Target, a cysteine-rich CPCC domain-containing protein from Macrococcus: MYQCLVCGFSFLEEQPYDKDYVGSFEICGCCGFQYGYDDYDRPDINYKQLSKEEAVMLSHKIYREEWRQQGFPVFDPSLFDKRDLLNCCLSVVSMNEHLKKRGLL

Starting nanobody, numbered sequentially rather than by an antibody scheme: QVQLVESGGGLVQAGGSLRLSCAASGRTFNIYIMGWYRQAPGKQRELVAAINEFGITKYGDFVKGRFTISRGNAKNTVYLQMNSLSVEDTAVYYCAAVDLRYRTRSPLAPDGMSYWGQGTQVTVSS

Modelled complex:
């Protein structure tokens, strides 16, 4: 299992990117980020001014903030104990602490 | 609701090439990934190639640069150009597609596909 570069949970079965930053097409069961899809063709990223690495990392940052503003909705609630979820969302307090510990907030 | 129809399969000598085509029809608006899978007798169905609506591709490890997936001018058609074929490439080749409404965590796993074609036989003789 590999760590998701957006949410920090290790729910990925494949490495998110190959050496050329081509995404795996996998969807993180926690945050719902799809590698190879949610990192490309974003209107808020200038791909001509960034390396492939810089562009995908910026896409992770933008997606993470959007995910946080939505209250941390979970893509696959079956990965979590029902007691850790409220309306299919993770606790904002717990998730902010989780992200801070990982340098993602 | 969505039908996938493959064509272009057949018999080819080792070292040869074939080009497969897949046309999607029906309620195709939500299809965002199309791909090719293959299944040899007694083996599990495996990913050959996939392409999303942005043209980003992924290939099975065994492809090693020999095959190329591409989209036609319309979003509803994909092609698989297969070069340098060997007897190990003999299989039924299936077109498949993922519908946004039914996507799973592993959309390229066979269980992640929403629709399958009936398959086309590719046979490589030595």
């Amino acid at each position: 299992m590999y760590q998701c570069l957006v949410c920090g949970f290790s729910f990925l079965e494949e490495q998110p990117y190959d050496k050329d930053y081509v995404g795996s097409f996998e969807i993180c069961g926690c945050c719902g980020f799809q590698y190879g899809y949610d990192d490309y063709d974003r209107p808020d990223i200038n791909y001509k001014q960034l390396s492939k690495e810089e562009a995908v990392m910026l896409s992770h940052k933008i997606y993470r903030e959007e995910w946080r503003q939505q209250g941390f909705p979970v893509f696959d609630p079956s990965l979590f104990d029902k007691r850790d979820l409220l309306n299919c969302c993770l606790s904002v307090v717990s998730m902010n602490e989780h992200l801070k510990k990982r340098g993602l907030l | 609701q969505v039908q996938l129809v493959e064509s272009g399969g057949g018999l080819v000598q080792a070292g040869g090439s074939l080009r497969l085509s897949c046309a999607a029809s029906g309620r195709t608006f939500n299809i965002y990934i199309m791909g090719w899978y293959r299944q040899a007798p007694g083996k599990q169905r495996e990913l050959v190639a996939a392409i999303n609506e942005f043209g980003i591709t992924k290939y099975g490890d065994f492809v090693k640069g020999r095959f190329t997936i591409s989209r036609g001018n319309a979003k509803n058609t994909v092609y698989l150009q297969m070069n340098s074929l060997s007897v190990e490439d003999t299989a039924v080749y299936y077109c498949a597609a993922v519908d946004l409404r039914y996507r799973t965590r592993s959309p390229l796993a066979p269980d992640g596909m929403s629709y399958w074609g009936q398959g086309t036989q590719v046979t490589v003789s030595s």

All structures and binding outcomes here were predicted by a model, not measured.

The first design combined the binder edits p.Asn52Ile and p.Arg105Asp. In CDR2, Asn52 had touched target Phe25 and hydrogen-bonded to the Gly36 backbone. In CDR3, Arg105 had bonded to the target backbone at Phe11 and Ile27 and lain against Gly29, Phe75, Asp76 and Leu79. The model expected binding to fall sharply, so the starting nanobody stayed as the reference. No reliable pose emerged, but a carboxylate near target Asp76 could plausibly have been repelled.

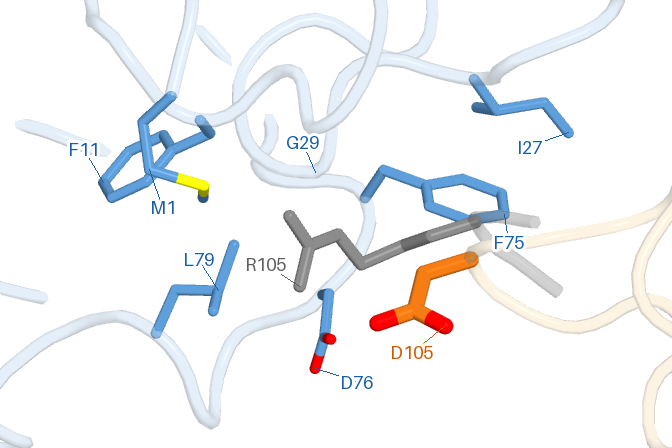
Binder p.Arg105Asp overlaid on the earlier pose, with the old side chain gray, the new one orange, and target residues including Ile27, Phe75 and Asp76 blue. Only one of the repeated predictions is pictured each time, with dashes for its possible hydrogen bonds; the text goes by what most predictions agree on, which may be fewer bonds.

Next came p.Lys58Thr and p.Leu108Ile. Lys58 (CDR2) had formed a salt bridge with target Glu14 and a hydrogen bond to the Ser24 backbone, while Leu108 (CDR3) had rested on target Phe25. Against the reference, predicted binding was weaker. The complex could not be placed with confidence, though short, neutral threonine could not have kept the salt bridge.

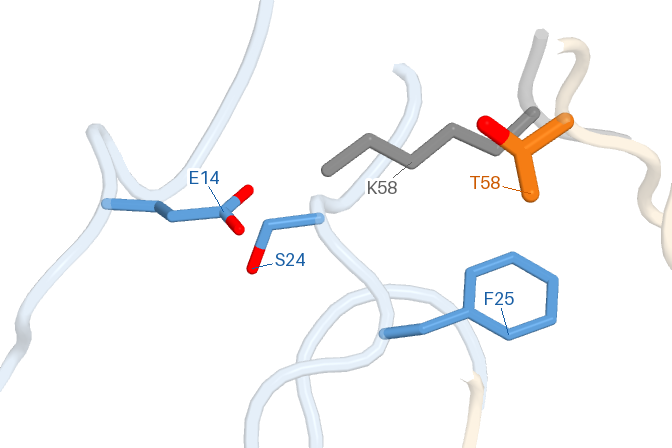
Binder p.Lys58Thr beside target Glu14, Ser24 and Phe25.

The third design carried p.Phe54Pro and p.Thr57Ala in CDR2. Phe54 had leaned on target Tyr37 and Asp41, whereas Thr57 had only grazed target Val22 and Phe25. The prediction was a worse binder, with no dependable pose. Proline may have offered too little surface or constrained the loop awkwardly.

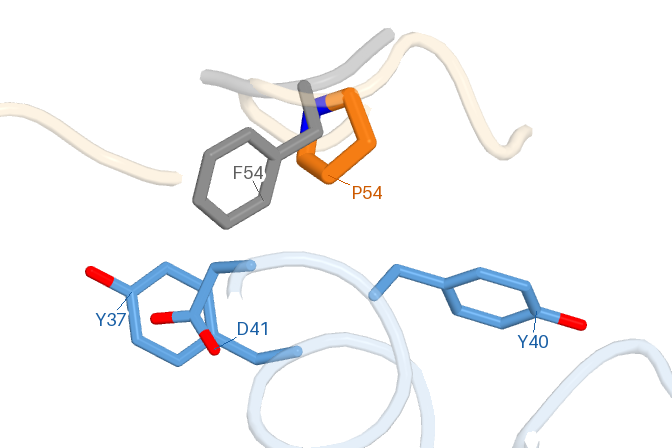
Binder p.Phe54Pro with target Tyr37, Tyr40 and Asp41.

The same loop then received p.Glu53Asp and p.Phe54Leu. Glu53 had hydrogen-bonded to and rested against target Tyr37, and Phe54 had contacted target Tyr37 and Asp41. The model expected binding to rise, and this became the reference. Both new residues kept those contacts, Leu54 added target Tyr40, and binder Asn52 now reached Tyr37. The smaller side chains perhaps let the loop sit closer, though neither edit could be credited alone.

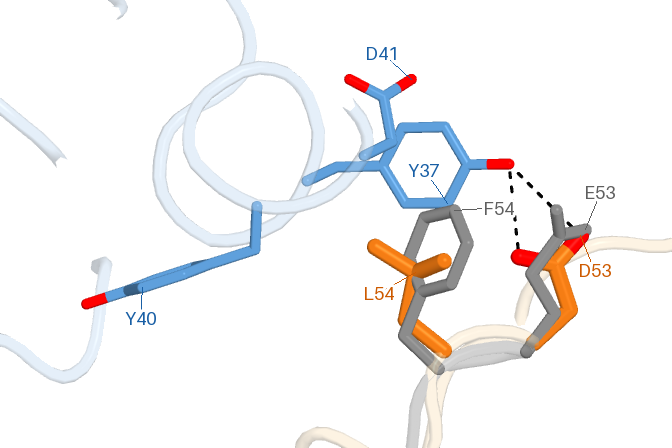
Binder p.Glu53Asp and p.Phe54Leu with target Tyr37, Tyr40 and Asp41.

The fifth design paired p.Leu54Pro with p.Leu100Arg. Leu54 had sat against target Tyr37, Tyr40 and Asp41, while Leu100 (CDR3) had lacked a steady partner. Modelled binding was much weaker than for the reference. Arg100 gained a hydrogen bond to target Tyr37, but Pro54 lost Asp41, and binder Asn52 and Asp53 both came away from Tyr37. That again suggested proline distorted CDR2.

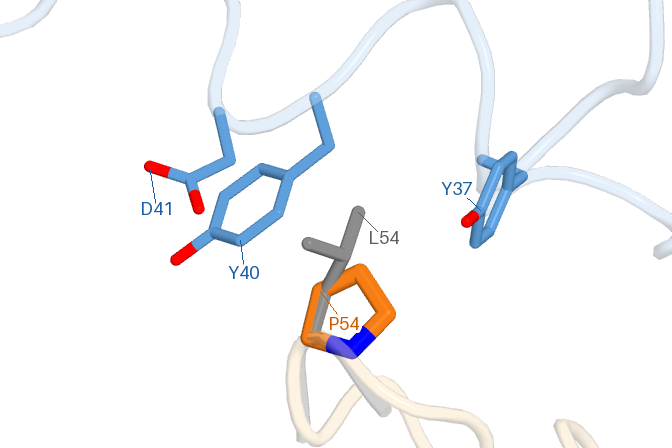
Binder p.Leu54Pro near target Tyr37, Tyr40 and Asp41.

Then came p.Ile33Val and p.Asp53Leu. Ile33 (CDR1) had touched target Phe25, and Asp53 had hydrogen-bonded to target Tyr37. The pair gave a far worse predicted binder. Its pose was uncertain, but leucine's side chain cannot hydrogen-bond, and valine may have covered less of the Phe25 ring.

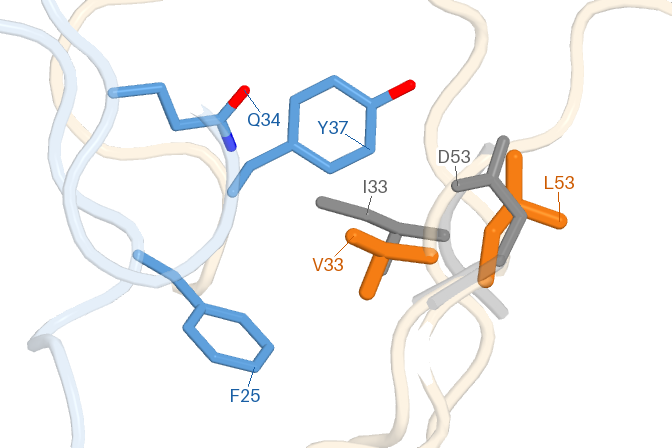
Binder p.Ile33Val and p.Asp53Leu with target Phe25, Gln34 and Tyr37.

The seventh design introduced p.Lys58Phe and p.Arg105Ile. Lys58 had engaged target Glu14, Ser24 and Phe25, and Arg105 had stretched along target Phe75, Asp76 and Leu79. The model expected a steep drop in binding and found no convincing pose. Removing positive charges that faced an acidic surface was a likely cause.

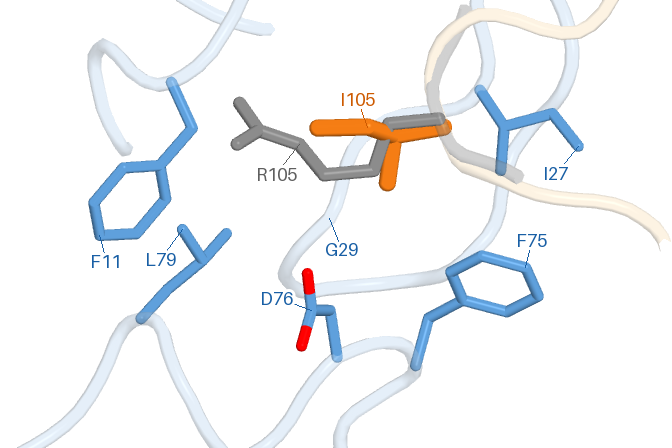
Binder p.Arg105Ile among target Ile27, Phe75, Asp76 and Leu79.

In CDR3, p.Arg103Leu and p.Thr104Phe followed. Arg103 had lain against target Ile27 and Phe75, which Thr104 had only brushed. Relative to the reference, computed binding was far weaker. With no trustworthy pose, lost charge and added bulk both remained possible explanations.

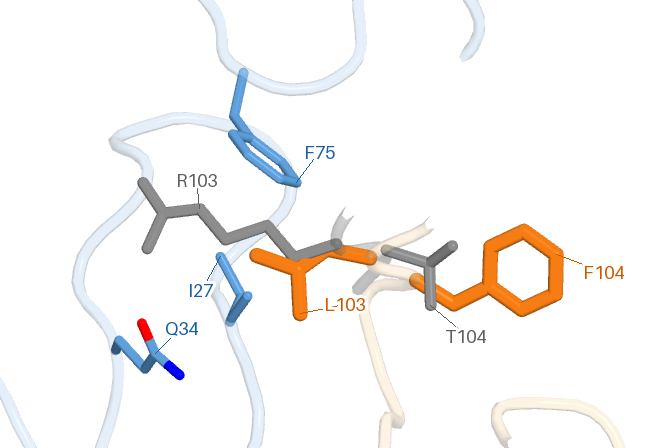
Binder p.Arg103Leu and p.Thr104Phe with target Ile27, Gln34 and Phe75.

The ninth design made p.Leu100Met and p.Ser106Asn, also in CDR3. Leu100 had made no lasting contact, and Ser106 had scarcely reached target Glu13. The result was a better predicted binder, which became the reference. Met100 settled against target Tyr37, and Asn106 hydrogen-bonded to Glu13. Extra reach probably helped, although the two contributions were not separated.

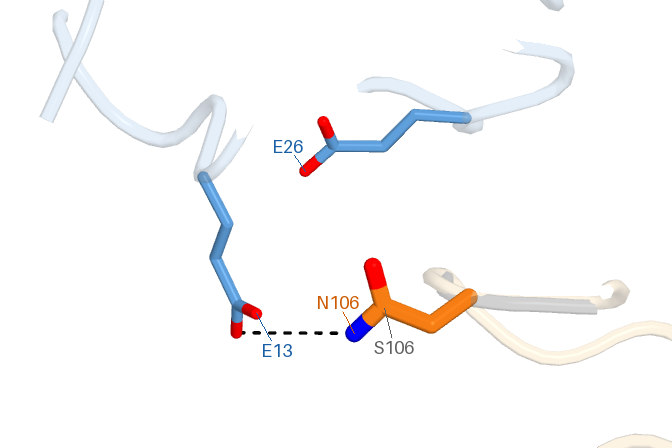
Binder p.Ser106Asn beside target Glu13 and Glu26.

The next edits were p.Leu54Ile and p.Arg105Asn. Leu54 had contacted target Tyr37, Tyr40 and Asp41. In this reference, Arg105 had formed a salt bridge with target Asp76, alongside its packing and its backbone bond to Ile27. The model expected binding to fall a long way. No pose was secure, but asparagine lacked arginine's charge and length, and isoleucine's branching may have fitted poorly.

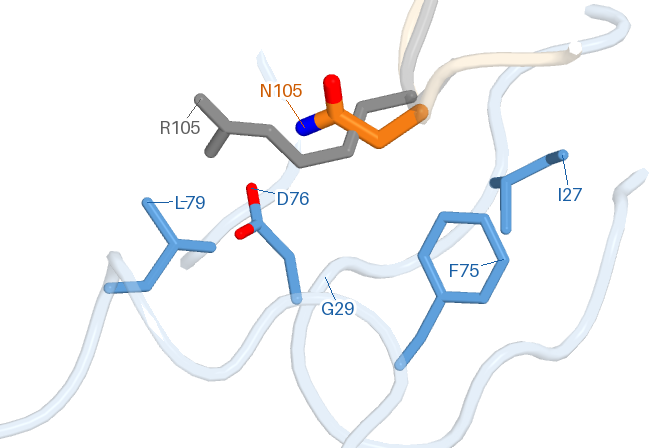
Binder p.Arg105Asn with target Ile27, Phe75, Asp76 and Leu79.

The eleventh design combined p.Tyr32Ile and p.Leu108Met. Tyr32 (CDR1) had hydrogen-bonded to target Gln34 and pressed against it and Tyr37, while Leu108 had touched target Phe25. Compared with the reference, predicted binding was much weaker. The geometry was unresolved, so loss of the tyrosine's ring and hydroxyl was only a plausible cause.

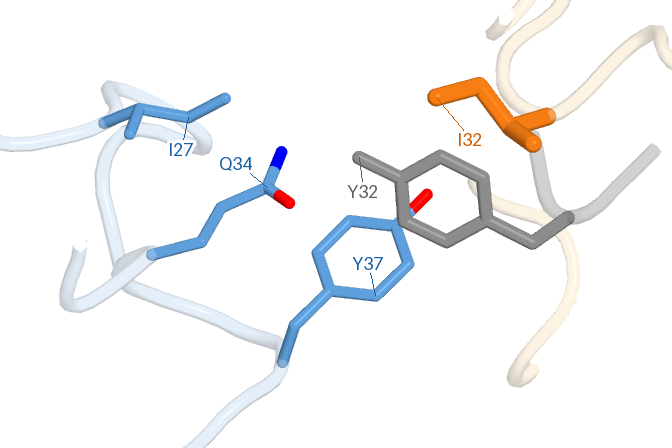
Binder p.Tyr32Ile near target Ile27, Gln34 and Tyr37.

After that came p.Tyr32Leu and p.Pro107Val. Tyr32 had engaged target Gln34 and Tyr37, and Pro107 (CDR3) had nestled against target Phe25 and Ile27. This was modelled as a far worse binder. Leu32 kept only Tyr37, and Val107 only Phe25. Binder Arg103 gained a hydrogen bond to target Gln34 but left Phe75, and binder Asn52 left Tyr37. Hydrophobicity alone apparently could not replace the original shapes and hydrogen bond.

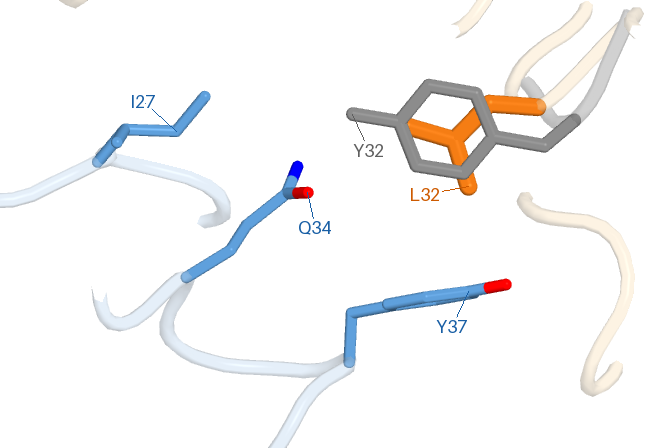
Binder p.Tyr32Leu with target Ile27, Gln34 and Tyr37.

The thirteenth design used p.Lys58Tyr and p.Arg105Tyr, replacing the salt-bridge partners of target Glu14 and Asp76, respectively. The model expected binding to decline steeply and could not settle on a pose. Tyrosine offered bulk and a hydroxyl, which presumably did not make up for the missing charges.

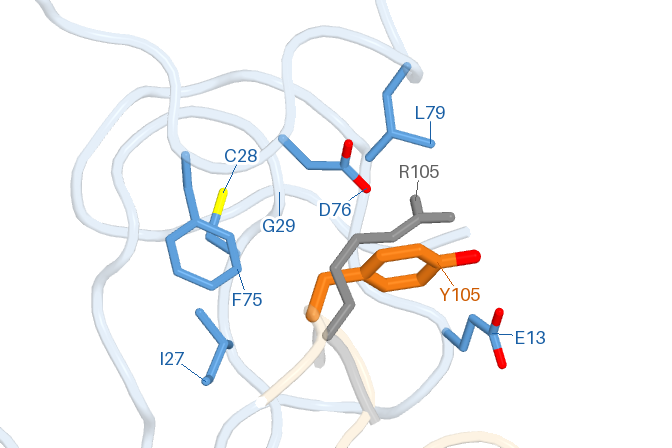
Binder p.Arg105Tyr among target Glu13, Ile27, Phe75 and Asp76.

Those positions next took p.Lys58Thr and p.Arg105Lys. Lys58 had contacted target Glu14, Ser24 and Phe25, and Arg105 target Ile27, Gly29, Phe75, Asp76 and Leu79. Against the reference, computed binding was far weaker. Thr58 retained only Phe25. Lys105 stayed on Ile27, bonded to the target's Phe11 backbone and formed salt bridges with Glu13 and Glu26, but lost arginine's other partners. The new bridges seemingly did not offset the combined losses. Since p.Lys58Thr had already appeared in a weaker design, Lys105 could not take all the blame.

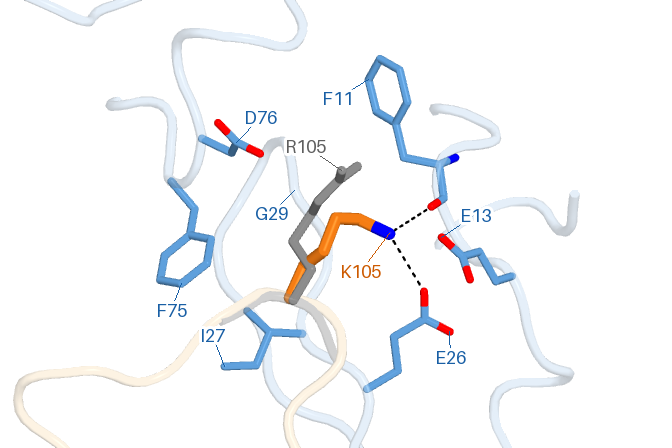
Binder p.Arg105Lys with target Glu13, Glu26, Ile27 and Asp76.

The fifteenth design brought p.Thr57Asp and p.Pro107Arg. Thr57 had skimmed target Val22 and Phe25, and Pro107 had sat on target Phe25 and Ile27. The prediction was a much worse binder, without a reliable pose. A long, charged side chain probably suited that nonpolar patch less well than compact proline.

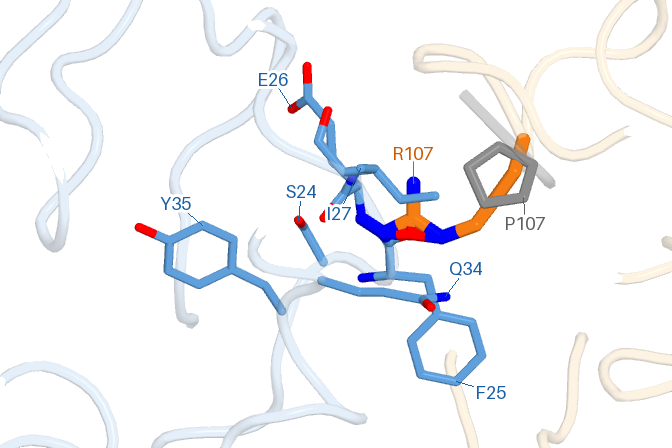
Binder p.Pro107Arg near target Phe25, Glu26, Ile27 and Gln34.

Another design combined p.Asp53Ala and p.Pro107Ala. Asp53 had bonded to target Tyr37, and Pro107 had covered target Phe25 and Ile27. The model expected binding to fall heavily. Ala53 had no steady contact, and Ala107 only grazed target Phe25 and Gln34. Binder Lys58 now rested on target Ser24 but lost its bonds to that residue and Glu14. Binder Asn52 left target Tyr37, while binder Arg103 gained a hydrogen bond to Gln34. These wider shifts suggested that one or both original residues helped position the loops.

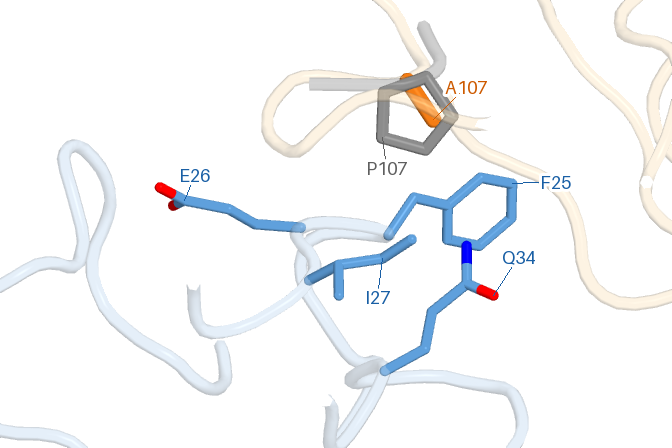
Binder p.Pro107Ala with target Phe25, Glu26, Ile27 and Gln34.

The best design overall was the ninth, carrying p.Glu53Asp, p.Phe54Leu, p.Leu100Met and p.Ser106Asn. It was predicted to bind far better than the start, with moderate confidence in the modelled interface.

Its sequence: QVQLVESGGGLVQAGGSLRLSCAASGRTFNIYIMGWYRQAPGKQRELVAAINDLGITKYGDFVKGRFTISRGNAKNTVYLQMNSLSVEDTAVYYCAAVDMRYRTRNPLAPDGMSYWGQGTQVTVSS

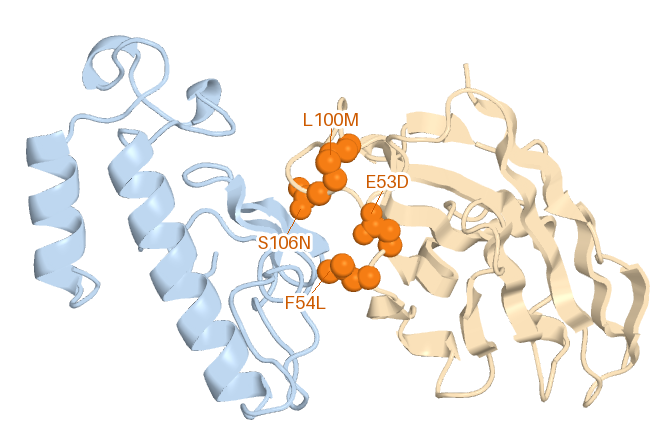
The final complex, with the target pale blue, the binder pale orange, and side chains that differ from the start as orange spheres.

For anyone designing against this target, the predictions favored close packing around its Phe25 and Tyr37. Binder Ile33, Asn52, Ile56, Pro107 and Leu108 surrounded Phe25 with mostly nonpolar side chains. Target Tyr37 was best served by binder Tyr32, which also bonded to Gln34, a short hydrogen-bonding Asp53, and nonpolar Leu54 and Met100. The target's acidic residues favored positive or polar partners: binder Lys58 for Glu14, Asn106 for Glu13, and a long Arg105 that reached Asp76 while lying along Phe75 and Leu79.

The predictions went against designs that replaced binder Lys58, Arg105 or Pro107, put proline at 54, made position 53 nonpolar, or swapped Tyr32 for an aliphatic residue. Because edits always came in pairs, these single-position preferences remained inferences. What the model favored were modest substitutions that kept the core contacts and added neighboring ones.